The target is a bacterial BrnT family toxin.

Target sequence: MNFEGFEWDNGNKEKNLIKHDVTRDEVEEVFYNKVKYRRANNSRYHLFGQTAAGRCLFVVFEFKSTLVRVISARDMTQKERRYYDQK

Starting minibinder sequence: HLSEAEEARRFKERVKKRIAQARRLVYQQIQAAKKHGYDQSVIDNLKAIDARGSNLFRQMRNAATKAEREKVAADFKAFIEDHPDLFAGVEAQ

All structures and binding effects described here are computed predictions, and confirming them would take experiments.

## Design 1: Ala20 and Arg23

The first design put histidine in place of the binder's Ala20 and glutamate in place of Arg23. In the first helix, Ala20 had rested against the target's Ala52, while Arg23 had formed a salt bridge with its Glu29 and touched Ala53.

The pair was predicted to impair binding severely, and no reliable complex emerged. Histidine may have crowded Ala52, or the new glutamate may have repelled Glu29. The starting design remained the parent sequence.

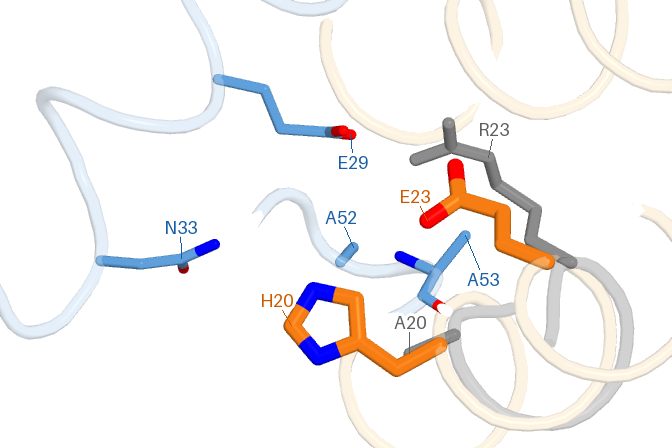
His20 and Glu23 overlaid on the parent's pose near target Glu29, Ala52 and Ala53, with old side chains gray, new ones orange and target residues blue. Only one of the repeated predictions is pictured each time, with dashes for its possible hydrogen bonds; the text follows the consensus of the predictions, so the two can differ.

## Design 2: Arg24 and Tyr27

Further along that helix came asparagine in place of Arg24 and isoleucine in place of Tyr27. Both original residues had leaned on the target's Ala53, and the tyrosine also reached its Arg55.

This design ranked lower and was dropped. Its placement was uncertain, but either shorter side chain could have left Ala53 less well covered.

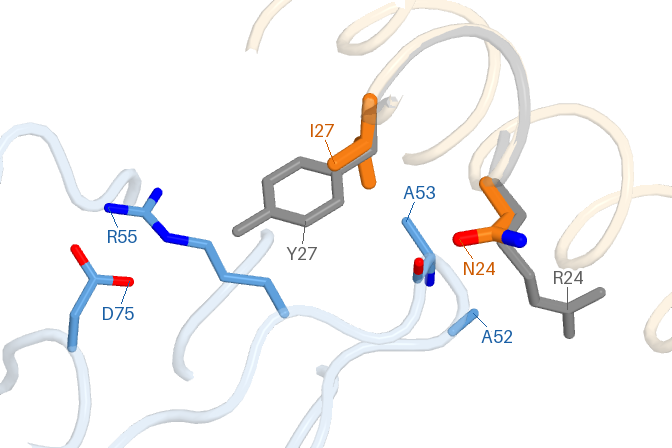
Asn24 and Ile27 overlaid on the parent's pose near target Ala52, Ala53 and Arg55.

## Design 3: Arg58

In the binder's second helix, methionine went in place of Arg58, which had formed a salt bridge with the target's Asp25.

The substitution was predicted to be harmful and was discarded. The binder could not be positioned with confidence. Methionine is long and flexible but uncharged, so losing the attraction to Asp25 was the likely cost.

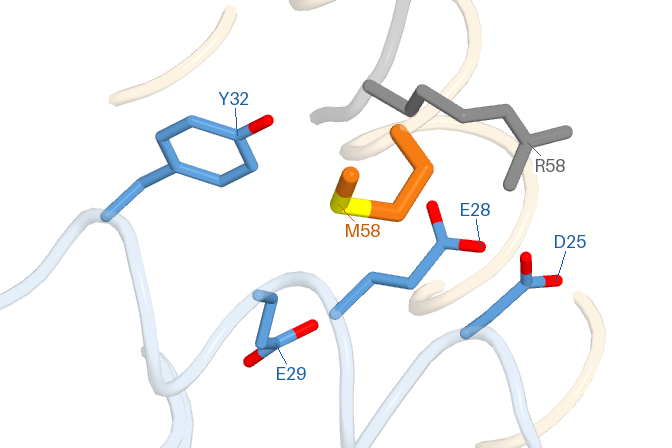
Methionine in place of Arg58, with target Asp25, Glu28, Glu29 and Tyr32.

## Design 4: Lys34

This design had leucine in place of Lys34, a first-helix residue that had paired with Asp21 in a target loop.

A predicted loss followed, with no dependable binding geometry, and the lysine stayed. Leucine has nothing to offer a carboxylate, which suggested that positive charge mattered here.

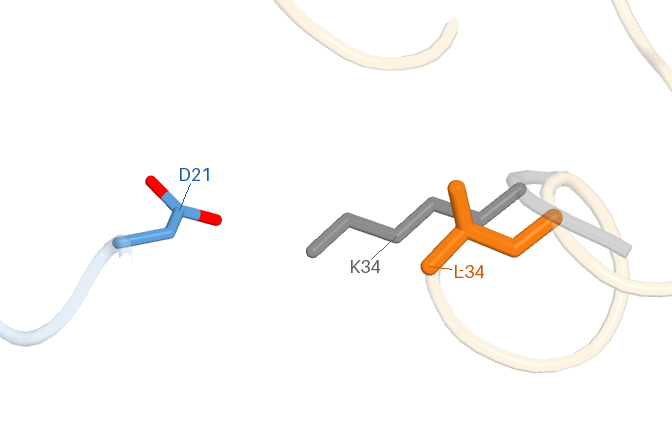
Leucine in place of Lys34, beside target Asp21.

## Design 5: Tyr27 and Phe57

Two aromatic residues changed together, with aspartate in place of Tyr27 and arginine in place of Phe57. The tyrosine had lain against the target's Ala53 and Arg55, and the phenylalanine, from the second helix, against its Glu29 and Ala52.

The design ranked far below the parent sequence and was set aside. No convincing complex was modelled. Opposite charges were available nearby for both new residues, but these apparently could not make up for removing two broad rings.

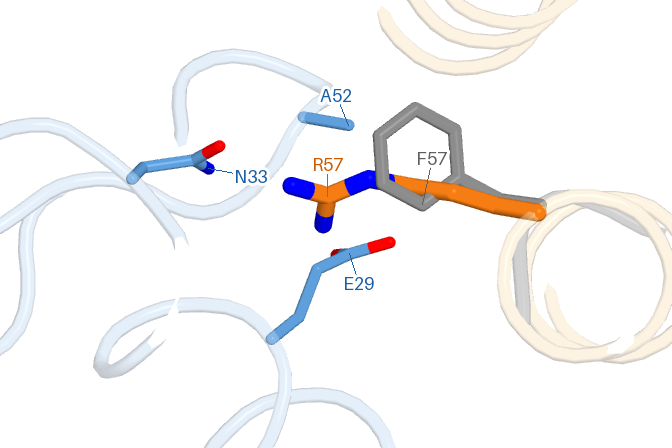
Arg57 overlaid on the parent's pose near target Glu29, Asn33 and Ala52.

## Design 6: Lys34 and Arg61

Next came glutamate in place of Lys34, the partner of the target's Asp21, and lysine in place of Arg61, which had rested on the target's Tyr32.

Together they were predicted to impair binding, and neither was kept. The binder's position was unresolved. Glutamate could have repelled Asp21, while lysine lacks the flat guanidinium group that lets arginine lie against a ring. Either might have been responsible.

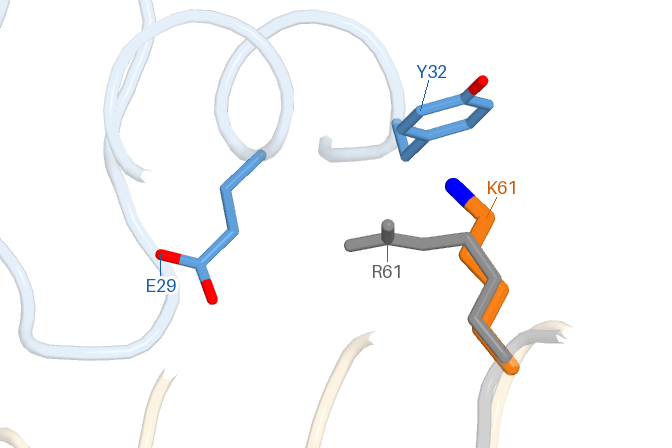
Lys61 overlaid on the parent's pose near target Glu29 and Tyr32.

## Design 7: Phe57

Tyrosine in place of Phe57 added a hydroxyl to the binder ring that touched the target's Glu29 and Ala52.

This was predicted to improve binding, and the design became the parent sequence. Tyr57 kept the same partners and showed no new hydrogen bond, so the contacts did not explain the gain. A polar edge may simply have suited the acidic surroundings.

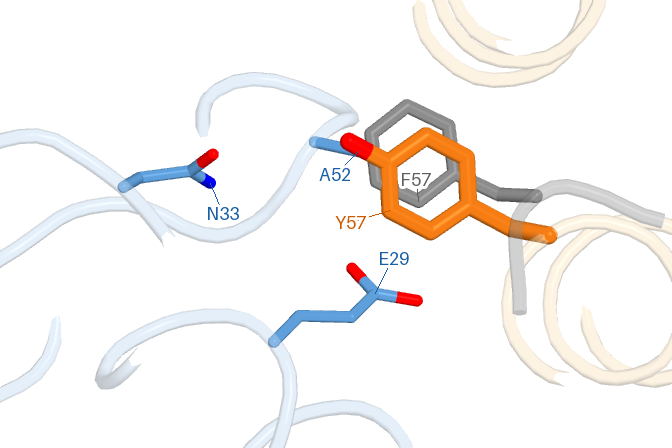
Tyrosine in place of Phe57, with target Glu29, Asn33 and Ala52.

## Design 8: Phe87

In a loop near the binder's C-terminus, leucine went in place of Phe87, which had made no consistent contact with the target.

The substitution was predicted to be harmless, ranking about level with the parent sequence, and was not adopted. Leucine also stayed clear of the target, which probably explained the indifference.

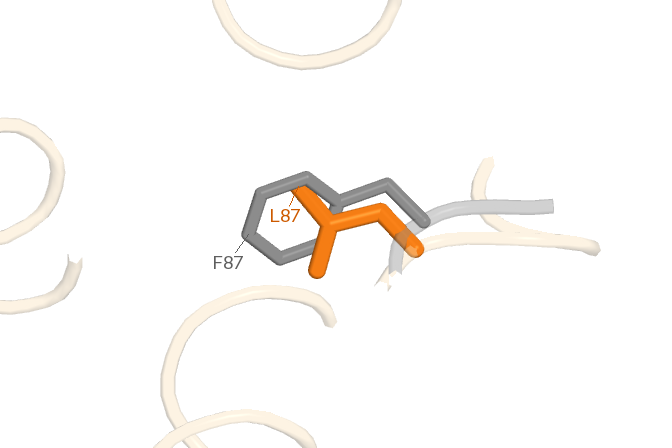
Leucine in place of Phe87, with no target residue near enough to show.

## Design 9: Arg61

This design carried threonine in place of Arg61. In the current parent sequence, that arginine both lay against the target's Tyr32 and formed a salt bridge with its Glu28.

The result was a large predicted loss, so arginine was retained. No trustworthy complex was found. Short and neutral, threonine probably could neither cover the ring nor replace the charge pair.

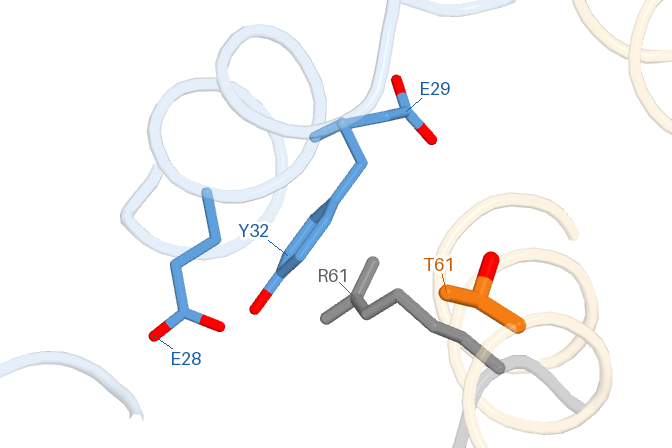
Threonine in place of Arg61, with target Glu28, Glu29 and Tyr32.

## Design 10: Asp50

Phenylalanine went in place of Asp50, a second-helix residue whose negative charge had sat close to that of the target's Glu26.

The design ranked much lower and was abandoned, its binding mode undetermined. Removing a like charge was evidently not enough. A wholly nonpolar ring may have shielded Glu26 from water without supplying a polar partner.

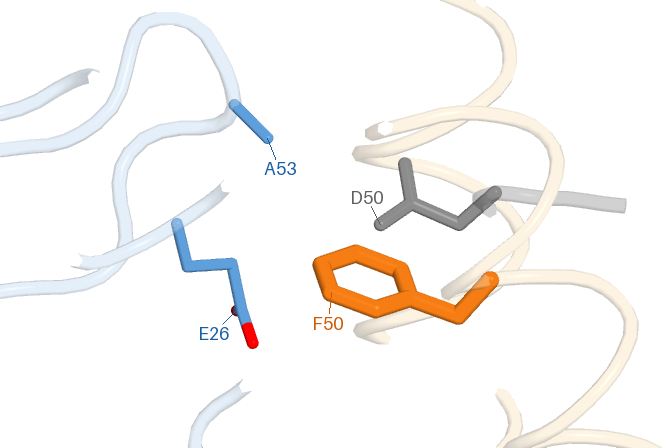
Phenylalanine in place of Asp50, near target Glu26 and Ala53.

## Design 11: Tyr27 and Tyr57

Here the binder received leucine in place of Tyr27 and aspartate in place of Tyr57. The first ring had contacted the target's Ala53 and Arg55, the second its Glu29 and Ala52.

The combination was predicted to be very harmful and went no further. There was no credible complex to inspect, but aspartate near Glu29 invited repulsion, and losing both rings probably stripped away much of the contact surface.

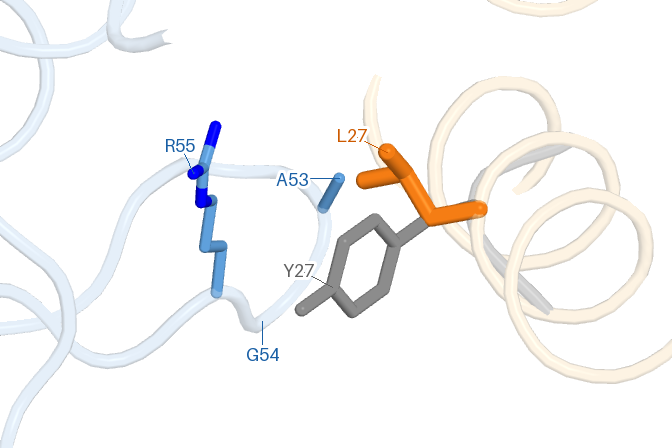
Leu27 overlaid on the parent's pose near target Ala53, Gly54 and Arg55.

## Design 12: Asp50

This time tyrosine went in place of Asp50, the acidic binder residue next to the target's Glu26.

A predicted gain made this the new parent sequence. Tyr50 lay against Glu26 and hydrogen-bonded to it. Since phenylalanine had fared so poorly, the hydroxyl was the likely difference, giving the carboxylate a partner.

Elsewhere, the binder's Asn55 gained a hydrogen bond to the target's Asp25. The binder's Ser54 lost one to the target's Glu29, and its Tyr27 slipped off the target's Ala53.

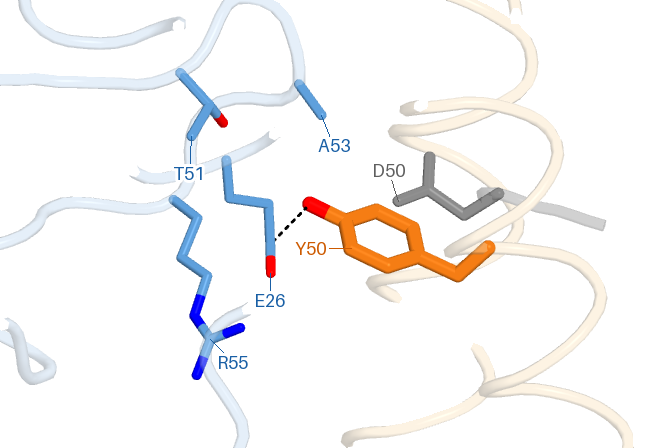
Tyrosine in place of Asp50, with target Glu26, Thr51, Ala53 and Arg55.

## Design 13: Arg23 and Ser54

The substitutions were methionine in place of Arg23 and arginine in place of Ser54. Arg23 had paired with the target's Glu29 and touched its Ala53, while Ser54, in the second helix, had only grazed its Asp25 and Glu26.

They were predicted to impair binding greatly, leaving the parent sequence unchanged. The complex was too uncertain to read. Arginine may have been too bulky for position 54 despite the neighboring acids, though this design could not separate the two effects.

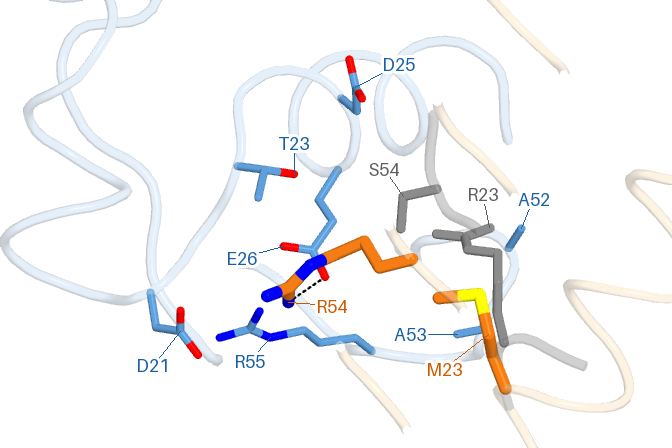
Met23 and Arg54, with target Asp25, Glu26, Ala52 and Ala53.

## Design 14: Asn55 and Glu91

This design combined serine in place of Asn55 with lysine in place of Glu91. The asparagine had hydrogen-bonded to the target's Asp25, whereas the glutamate, in the binder's tail, had no lasting contact.

It ranked higher, and both substitutions were carried forward. Ser55 merely brushed Asp25 and Lys91 found no steady partner, so the contacts gave no explanation. A more positive binder might have suited this acidic site, but neither substitution was tested alone.

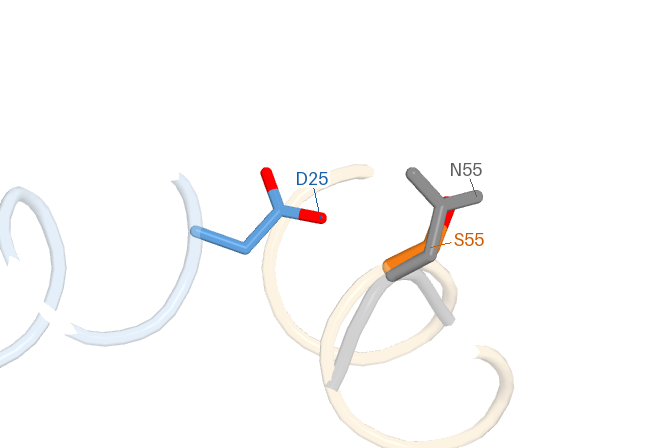
Serine in place of Asn55, beside target Asp25.

## Design 15: Ser54

Alanine in place of Ser54 removed a hydroxyl from a binder residue in only light contact with the target's Asp25 and Glu26.

The predicted loss was large, and serine stayed. Ala54 faintly touched the same two residues and the target's Thr23. Meanwhile, the binder's Tyr27 lost a hydrogen bond to the target's Arg55, and Arg61 lost its salt bridge to the target's Glu28. A small polar group may have suited these acids better, although such slight local contacts hardly explained the size of the drop.

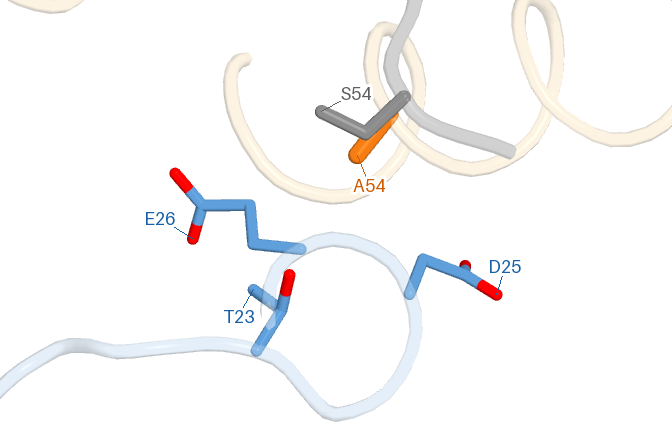
Alanine in place of Ser54, with target Thr23, Asp25 and Glu26.

## Design 16: Ala20 and Arg61

The binder next took leucine in place of Ala20, which had sat against the target's Ala52, and glutamine in place of Arg61, which had engaged its Glu28 and Tyr32.

Ranking far lower, the design was rejected. It had no well-defined placement. Leucine may have overfilled a tight space, and neutral glutamine could not form a salt bridge. Either could account for the result.

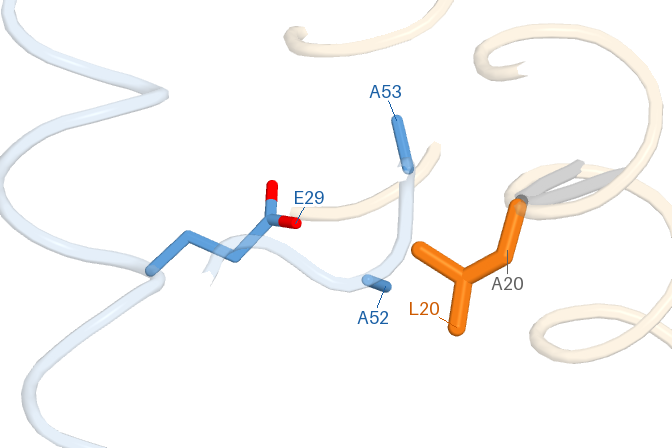
Leu20 overlaid on the parent's pose near target Glu29, Ala52 and Ala53.

## Design 17: Arg24 and Tyr50

This design had lysine in place of Arg24 and arginine in place of Tyr50. Arg24 had hydrogen-bonded to the backbone of the target's Ala52, and Tyr50 had contacted and hydrogen-bonded to its Glu26.

The pair was predicted to be roughly neutral and was not taken forward. Lys24 touched the target's Ala53, while Arg50 formed a salt bridge with its Asp21 but approached its positive Arg55. Gains and costs may have cancelled. The Tyr27 hydrogen bond and Arg61 salt bridge disappeared here too, suggesting that their loss alone had not explained the alanine result at position 54.

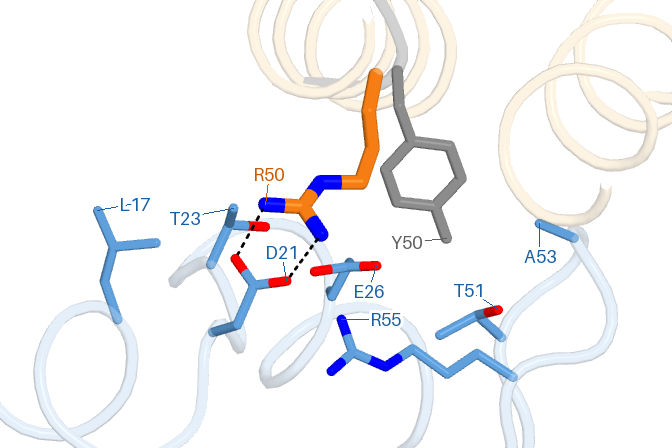
Arginine in place of Tyr50, with target Asp21, Glu26 and Arg55.

## Design 18: Arg23 and Met60

Methionine in place of Arg23 was now paired with glutamine in place of Met60. The arginine had bridged to the target's Glu29 and touched its Ala53, while Met60, in the second helix, had no regular target contact.

The pair was predicted to be helpful, and both were kept. Met23 nestled against the target's Ala52 and Ala53, and Gln60 stayed off the interface. The binder's Tyr27 regained Ala53 and its Ser54 settled against the target's Asp25, while its Lys47 lost some close contact with the target's Asp21 but kept their salt bridge.

Nonpolar contact with the two alanines plausibly made up for the lost Glu29 pairing, although Gln60 may have contributed. In hindsight, Arg54 looked the likelier problem in design 13.

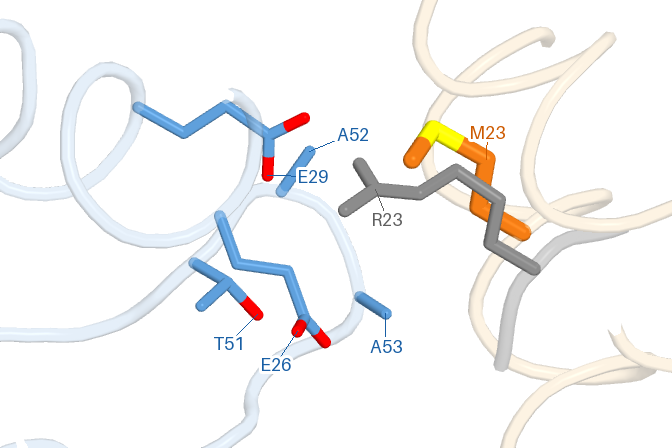
Methionine in place of Arg23, with target Glu29, Ala52 and Ala53.

## What the predictions favor

Design 18 was the best overall, ranking far above the start with a confidently modelled interface. It carried Met23, Tyr50, Ser55, Tyr57, Gln60 and Lys91.

Final sequence: HLSEAEEARRFKERVKKRIAQAMRLVYQQIQAAKKHGYDQSVIDNLKAIYARGSSLYRQQRNAATKAEREKVAADFKAFIEDHPDLFAGVKAQ

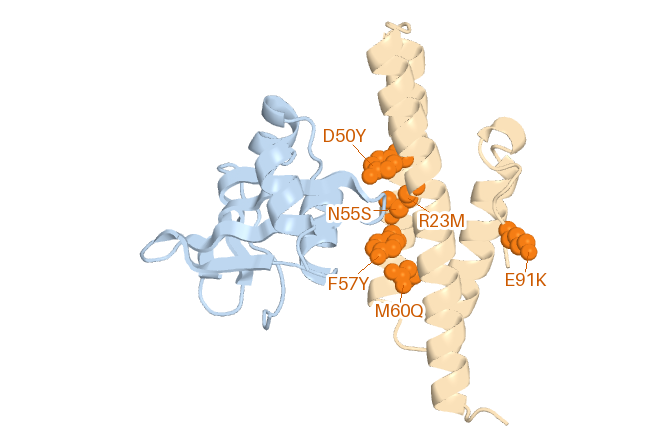
The final complex, with the target pale blue, the binder pale orange and the substituted side chains as orange spheres.

The predictions favored covering the target's Ala52 and Ala53 with nonpolar surface, supplied by the binder's Ala20, Met23, Tyr27, Tyr50, Tyr57 and the long side chain of Arg24. Designs that enlarged position 20 or removed the ring at 27 ranked lower, though always with a second substitution.

Around that patch, the target's acids called for positive partners: binder Lys34 and Lys47 for Asp21, Arg58 for Asp25, and Arg61 for Glu28, with Arg61 also covering Tyr32. Beside the target's Glu26 and Glu29, tyrosine was preferred to phenylalanine at binder positions 50 and 57, and small, polar serine fared best at 54.

The changes to avoid, by these predictions, were removing the positive charge at 34, 58 or 61, placing new acids opposite the target's own, trading the rings at 27 and 57 for charged residues, and putting a purely nonpolar side chain at 50 or 54.